The target was an OmpR family DNA-binding response regulator from Mucilaginibacter: MKRVLILDNDPGVLDVMQEALSYEGFDVVGVEEANNLDALIADYQPHLLMMDFALNGTDGGKLCQQLKTNAKTSRLPIIIISAYSNKGFVPGSYGCNDFITKPFDLYDLIARIKVLVGQVIEKPMGFGERPDAM

The starting binder was an antibody Fv of 232 residues: VH: QVQLVQSGAEVKKPGASVKVSCKASGYTDTYHTFHWVRQAPGQGLEWMGRILVEVNEIKYAPRLQDRVTMTRDTSTSTVYMELSSLRSEDTAVYYCARWDFTADSPTVYWGQGTTVTVSS VL: DVVMTQSPLSLPVTLGQPASISCKSSQSVLNIYGDNNLNWFQQRPGQSPRRLIYEASNRDSGVPDRFSGSGSGTDFTLKISRVEAEDVGVYYCMQTLETPHTFGQGTRLEIK

A model of the two together, with the target as the first chain:
């Protein structure tokens, strides 16, 4: 089961996202603040982090850059979600793997998450995954 | 230094419930997770579940999920494990363990264990 | 569930000699960050468990350097370079990548 960590200071967004992703078969943890984020990532070991660009007291683009330059977290796929008015964002400038504007289609977001965690790319029957016929 | 103190030994009849407490004394500002682990007499360790205290996220072992409930009381720094519909096979020592995370050096603290005996 | 298999289950060792314990998992415990989610615990007679090793090879604070862990993916080893009397007890490996977290069966280490 793939694990998704959500960082958004709006509890209503967290509730909707947690319910939707859980229904799609993800394990989900949502947090409103970036306090102890490195420790939470080390313990929960998410397959993907989704975070709001405009966090309370913290720039989400800067936080993404910090995670991507830290050897312990640099492999974690990150989606940044932001209002369209963030004109300073350039794809890849913060190292995030995807950027999605608000308002967004929840189904489209789920599809993007599945691509980044490899659910769409991974084949059901890869080499070495076949049952032993002997 | 964190110290975990568990509630005392219990003797129960089949079909009853038991609630074990685990209180943390001392404090730290570190992120932490509580795990519950049991050990039947002469047997190995069995993971029962964990609670992420900061966000109140809980995972149970599937074998126990219909009978186990884990809760927290942050005002008293206490976590609880309740096991219902007790059977003789539930006779074990029950441990709480706190996994504290600091930068690169996580620490694990263990309670002293709580013996639960289920006999008819 | 990830099955953890230890060998041997009983390990008599002469004082001062090395000891080695194997742990194999039914699937990889290597996460996307490149860390092996494998822990080693020691349980001395009558005591609560104590973690010795985390992430397959890192010693916990206060653990003597005669204890070392190695391995990756599915095959792991705990070594004690020179067994001391205080090392008597049961040793468990534990994976923490997937829930339910799972322990090996335990290896009972005894002197002689």
């Amino acid at each position: 089961m793939k694990r998704v960590l959500i960082l958004d200071n709006d509890p209503g967004v967290l509730d909707v996202m947690q319910e939707a992703l859980s229904y799609e078969g993800f394990d989900v943890v949502g947090v409103e603040e970036a306090n102890n984020l490195d420790a939470l990532i080390a313990d929960y070991q998410p397959h993907l982090l989704m975070m709001d660009f405009a966090l309370n007291g913290t720039d989400g683009g800067k936080l993404c850059q910090q995670l991507k330059t830290n050897a312990k977290t640099s492999r974690l796929p990150i989606i940044i979600i932001s209002a369209y008015s963030n004109k300073g964002f350039v794809p890849g400038s913060y190292g995030c793997n995807d950027f999605i504007t608000k308002p967004f289609d929840l189904y489209d977001l789920i599809a993007r998450i599945k691509v980044l965690v490899g659910q769409v790319i991974e084949k059901p029957m890869g080499f070495g995954e076949r049952p032993d016929a002997m | 230094q964190v110290q975990l103190v568990q509630s005392g030994a219990e003797v129960k009849k089949p079909g009853a419930s038991v609630k074990v407490s685990c209180k943390a004394s001392g404090y730290t500002d570190t992120y932490h997770t509580f795990h519950w682990v049991r050990q039947a007499p002469g047997q190995g360790l069995e993971w029962m579940g964990r609670i992420l205290v900061e966000v109140n996220e809980i995972k149970y072992a599937p074998r126990l999920q219909d009978r186990v409930t884990m809760t927290r009381d942050t005002s008293t720094s206490t976590v609880y494990m309740e096991l219902s519909s007790l059977r003789s096979e539930d006779t074990a020592v029950y441990y709480c363990a706190r996994w504290d995370f600091t930068a690169d050096s996580p620490t694990v603290y263990w309670g002293q264990g709580t013996t639960v005996t289920v006999s008819s | 569930d990830v099955v953890m298999t230890q060998s041997p289950l009983s390990l008599p060792v002469t004082l001062g000699q090395p000891a080695s314990i194997s742990c194999k998992s039914s699937q990889s415990v290597l996460n996307i960050y490149g860390d092996n989610n494998l822990n080693w615990f020691q349980q001395r007679p009558g005591q609560s468990p104590r973690r010795l090793i985390y992430e397959a090879s890192n010693r916990d604070s206060g653990v003597p350097d005669r204890f070392s862990g190695s391995g990756s993916g599915t095959d792991f080893t705990l070594k004690i370079s020179r067994v001391e009397a205080e090392d008597v007890g049961v040793y468990y490996c534990m994976q923490t990548l997937e829930t339910p977290h799972t322990f090996g069966q335990g290896t009972r280490l005894e002197i002689k």

The site comprised a target helix running from D38 to Y44, strand residues R3 and D27 to V31, and loops bearing N36, Q45 to H47, K72, T73 and L76. VH faced the helix and the D27 strand, while VL reached the loops and R3. Antibody residues are marked VH or VL and numbered sequentially along each chain; unmarked residues belong to the target. All structures and binding effects were computed, and experiments might show otherwise. Each mutant was compared with the parent sequence, meaning the best design up to that point.

With VH unchanged and VL carrying I32T, the antibody was predicted to grip the target far worse. The isoleucine, in CDR-L1, had rested against H47 and L76, whereas the mutant could not be placed reliably on the target. Threonine is smaller and more polar, so a lost hydrophobic contact was a plausible cause. The substitution was dropped.

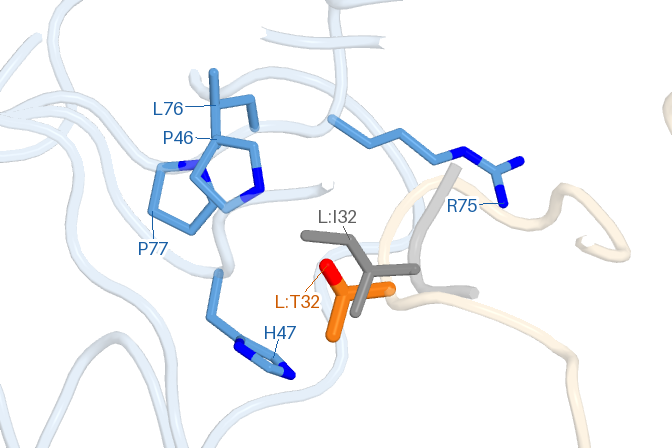
VL I32T, with the old side chain in gray, the new one in orange, and target residues including H47 and L76 in blue. These views use one predicted model apiece and draw its polar contacts as dashes; the text follows the consensus of the predictions, so the two can differ.

When the binder acquired VH A103L, the modelled complex became more stable. The alanine, in CDR-H3, had only grazed K72, and the leucine made no persistent target contact in this model, so the contacts did not explain the gain. This mutant became the parent sequence.

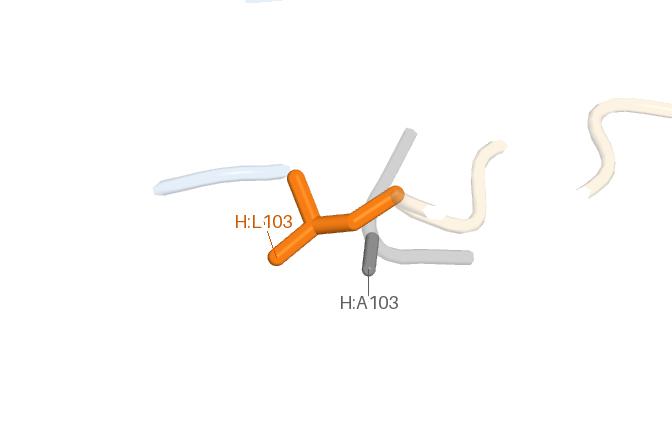
VH A103L, with no target residue near enough to be drawn.

As a variant of that parent sequence, VH L52I/F101D was a far weaker binder in the predictions and was discarded. VH I52 lay against D43 and Y44, which the leucine had merely brushed, and VH E57 gained contact with Y44. However, VH D101 lost the phenylalanine's contact with D43, VH Y31 lost both its packing and its hydrogen bond there, and VH V55 left V31. Replacing a ring with a carboxylate beside an acidic helix probably did harm, although the two substitutions were not tested separately.

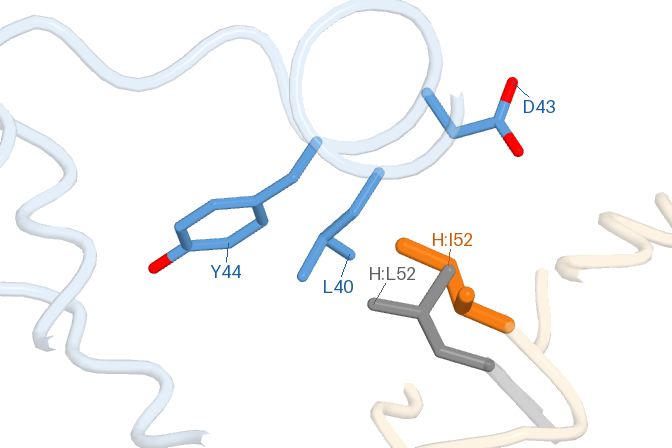
VH L52I beside target residues L40, D43 and Y44.

Predicted binding rose with VH E57H/P106S. In CDR-H2, VH E57 had held a negative charge close to D27; the histidine hydrogen-bonded to that aspartate and kept the contact with V29. Neither proline nor serine at VH 106 touched the target steadily, but nearby VH F101 now reached A42 and VH L103 met D38 and T73, while VH V55 lost contact with V31. Relief of repulsion and a resettled CDR-H3 could each have contributed. Both substitutions were carried forward.

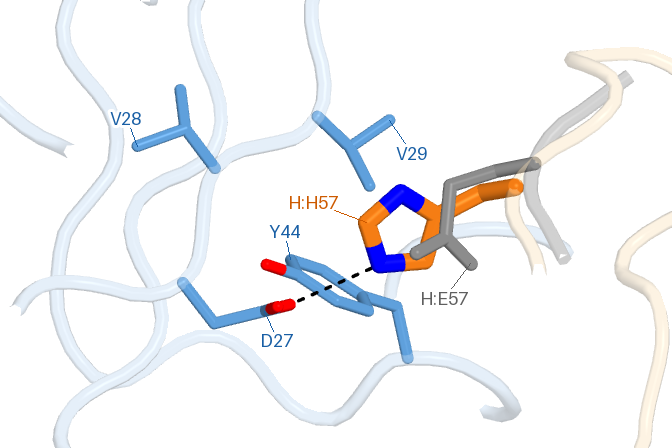
VH E57H with target residues D27, V28, V29 and Y44.

With VH R50V, the computed grip on the target weakened. The arginine had made only glancing contact with Y44; the valine had no lasting target contact, and VH F101 drew away from A39. The long side chain may have supported the neighboring loops, a role that its slight direct contact would understate. The arginine was retained.

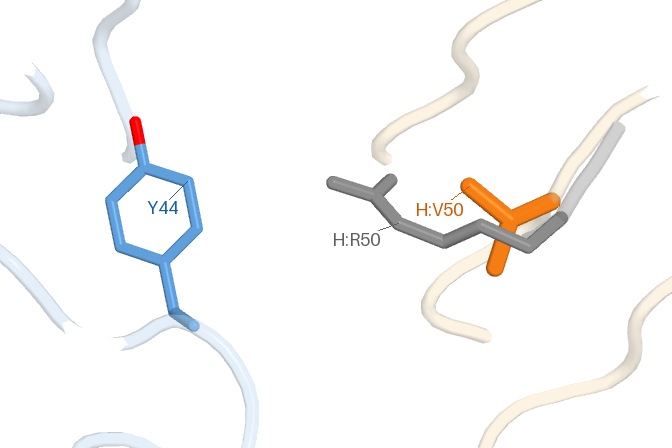
VH R50V near target residue Y44.

After the substitution VH F101Y, the complex was expected to be about as stable as before. Both rings lay across A39, A42 and D43, and the tyrosine added a hydrogen bond to D43. A hydroxyl gives up bonds to water on entering an interface, which may have cancelled the benefit. The parent sequence kept its phenylalanine.

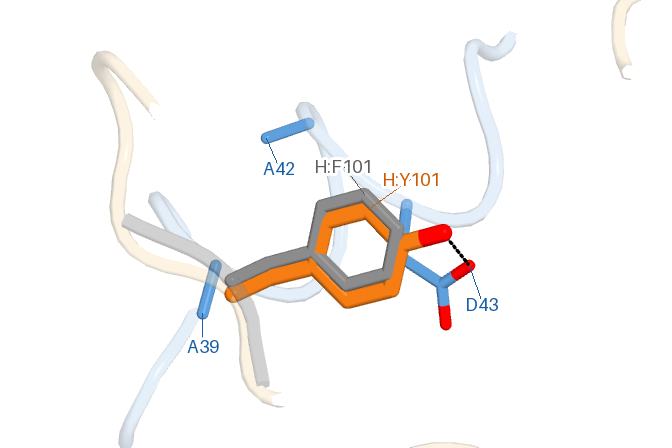
VH F101Y against target residues A39, A42 and D43.

The VH T33S mutant was predicted to be a stronger binder than the parent sequence, and replaced it. Threonine and serine at this CDR-H1 position both hydrogen-bonded to D43, so the contacts offered no clear explanation. Removing the methyl group might have let the hydroxyl sit more comfortably.

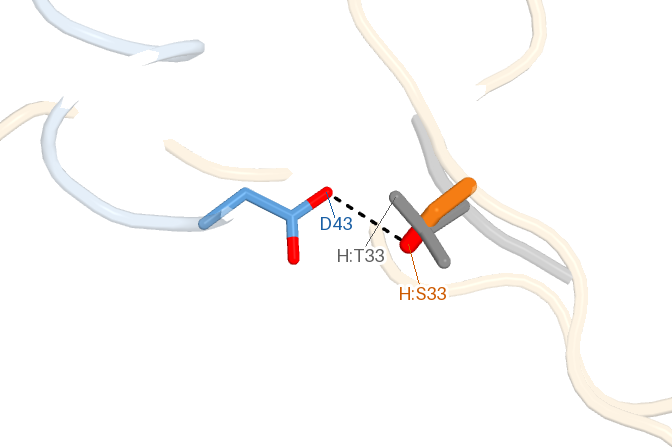
VH T33S beside target residue D43.

Modelled binding stayed level with VH L103I, which was not adopted. Isoleucine met D38, K72 and T73 just as leucine had, suggesting that this patch accepted a bulky aliphatic group wherever it branched.

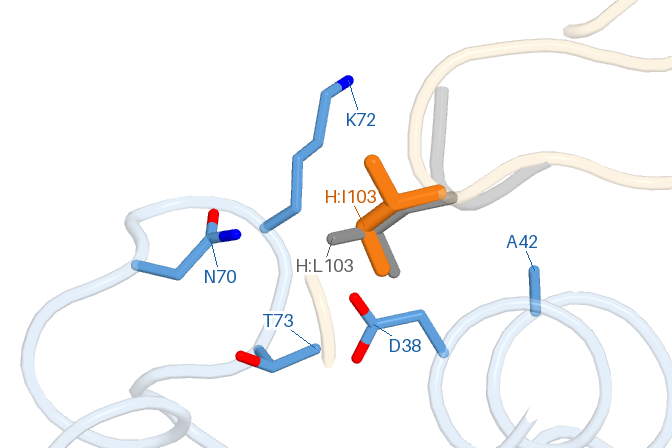
VH L103I among target residues including D38, K72 and T73.

With VH L52K/VL Y33M, the antibody held the target far less well in the model. VH L52 had rested on Y44; the lysine kept that contact and formed a salt bridge with D43. VL Y33 had touched I41, Q45 and L76 and hydrogen-bonded to the P46 backbone, whereas the methionine lay against I41, K72 and T73. Elsewhere, VH E54 lost its hydrogen bond to N36 and VH F101 its contact with A39. The new salt bridge evidently did not offset the costs, though this mutant alone could not show which substitution imposed them. Neither was kept.

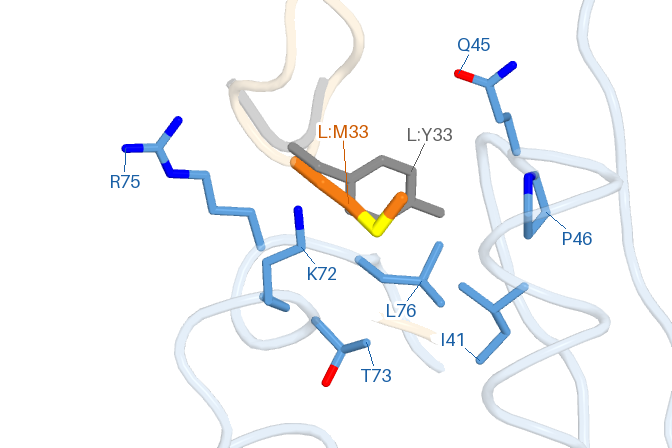
VL Y33M, one of the paired substitutions, with target residues including I41, Q45, P46 and L76.

When the parent sequence acquired VL Y33M alone, the predicted stability of the complex hardly changed. Methionine again gave up Q45, P46 and L76 for K72 and T73 while staying on I41, apparently an even trade, and it was not carried forward. The preceding loss therefore pointed to VH L52K, alone or in combination, perhaps because a partly buried charge was costly or displaced its neighbors.

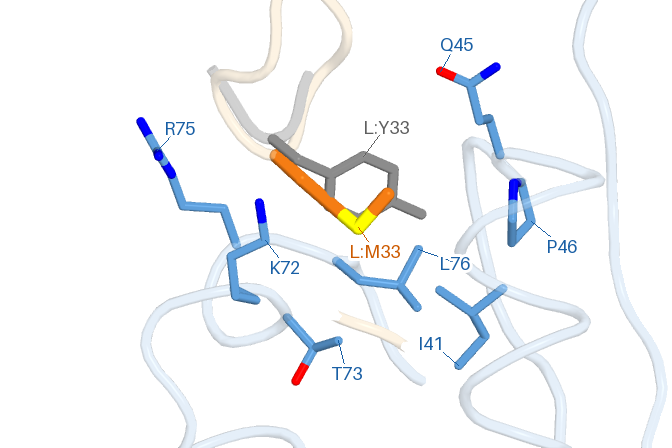
VL Y33M alone, with target residues including I41, K72 and T73.

As a variant of the parent sequence, VL D35G was computed to be about equally effective. Glycine abolished the aspartate's salt bridge with K72, and the VL T96 backbone lost its hydrogen bond to Q45. Such interactions compete with water and may have contributed little overall. The parent sequence stood.

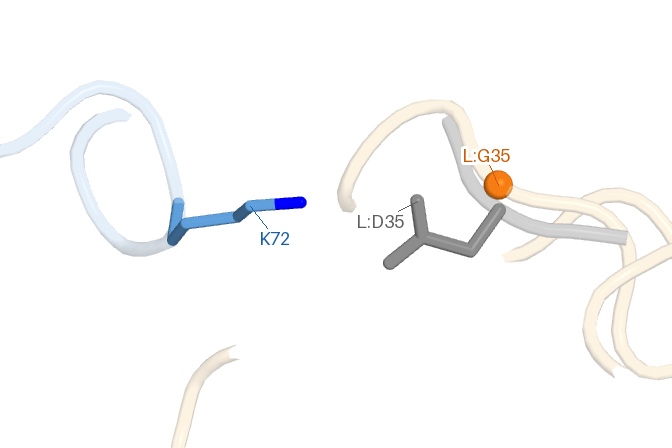
VL D35G near target residue K72.

Given VH T102D, expected binding remained level. Both side chains only skimmed A42, although VH L103 lost contact with T73 in the mutant. An added negative charge seemed tolerable at a position so little engaged with the helix, but the substitution was not retained.

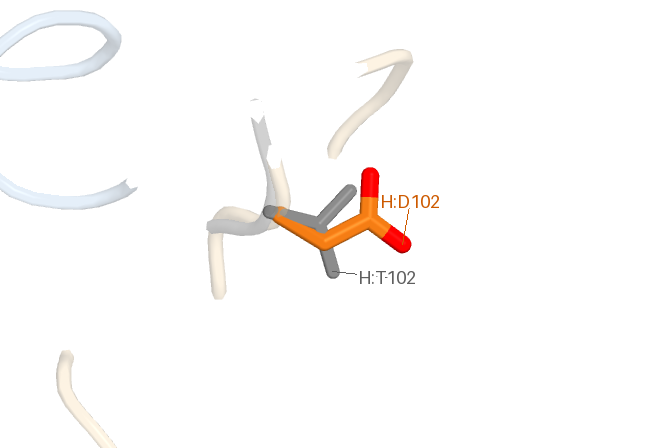
VH T102D, with no target residue close enough to appear.

With VH F101Y/VL N37S, the predicted grip was about the same. The tyrosine again preserved the ring's contacts with A39, A42 and D43 and added a hydrogen bond to D43, while the serine took over the asparagine's hydrogen bond to Q45. Since VH F101Y had been neutral alone, the shorter polar side chain at VL 37 appeared adequate. The parent sequence was unchanged.

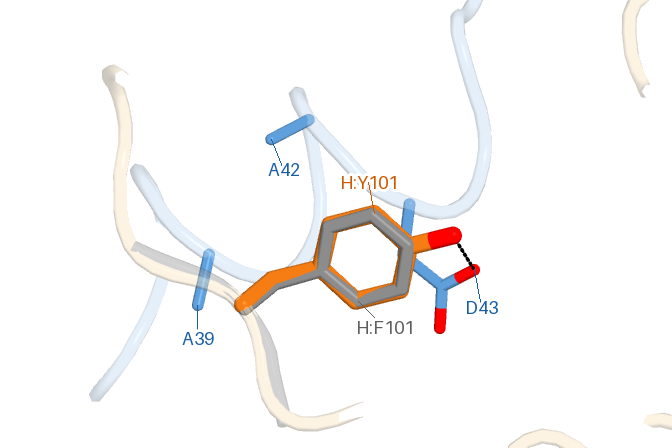
VH F101Y, from the double mutant, with target residues A39, A42 and D43.

On acquiring VL I32L, the binder formed a modelled complex about as stable as before. Leucine kept the isoleucine's contact with H47 and also reached R75, while VL Y33 slipped off I41. The substitution was not adopted, but its contrast with threonine suggested that size and hydrophobicity mattered here more than exact shape.

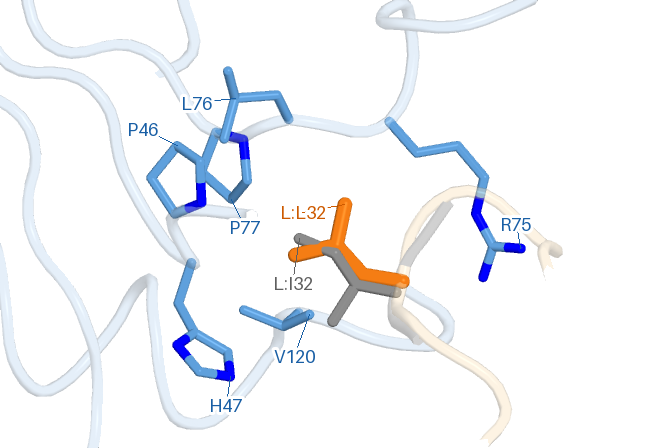
VL I32L among target residues including H47, R75 and L76.

The best design overall carried VH T33S/E57H/A103L/P106S, with VL unaltered, and was predicted to bind far better than the start: VH: QVQLVQSGAEVKKPGASVKVSCKASGYTDTYHSFHWVRQAPGQGLEWMGRILVEVNHIKYAPRLQDRVTMTRDTSTSTVYMELSSLRSEDTAVYYCARWDFTLDSSTVYWGQGTTVTVSS VL: DVVMTQSPLSLPVTLGQPASISCKSSQSVLNIYGDNNLNWFQQRPGQSPRRLIYEASNRDSGVPDRFSGSGSGTDFTLKISRVEAEDVGVYYCMQTLETPHTFGQGTRLEIK

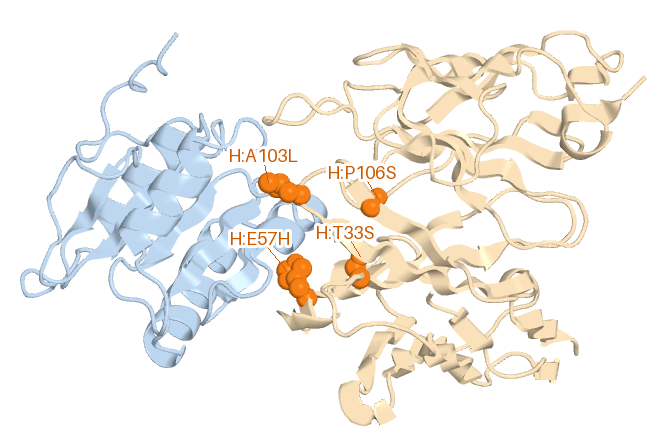
The whole final complex, with the target in pale blue, the binder in pale orange, and side chains that differ from the start as orange spheres.

In this confidently modelled interface, the predictions favored uncharged side chains around the target's acidic helix: aromatic rings at VH 31 and VH 101, a small hydroxyl at VH 33 for D43, leucine at VH 52 against Y44, and leucine or isoleucine at VH 103. At D27 they favored a hydrogen-bonding histidine at VH 57, tested only together with VH S106, beside the salt bridge from VH K59. On the target's loops they favored a sizeable aliphatic residue at VL 32 against H47, and accepted tyrosine or methionine at VL 33 and asparagine or serine at VL 37. The bonds from VL N31 to Q45 and from VL E98 to R3 were present in both the starting and final designs, but these positions, like VH Y31 and VH K59, were never varied.

The predictions disfavored threonine at VL 32, valine in place of VH R50, and the mutants that put a charge at VH 52 or VH 101. An additional hydrogen bond or salt bridge to D43 was no guarantee of stronger predicted binding.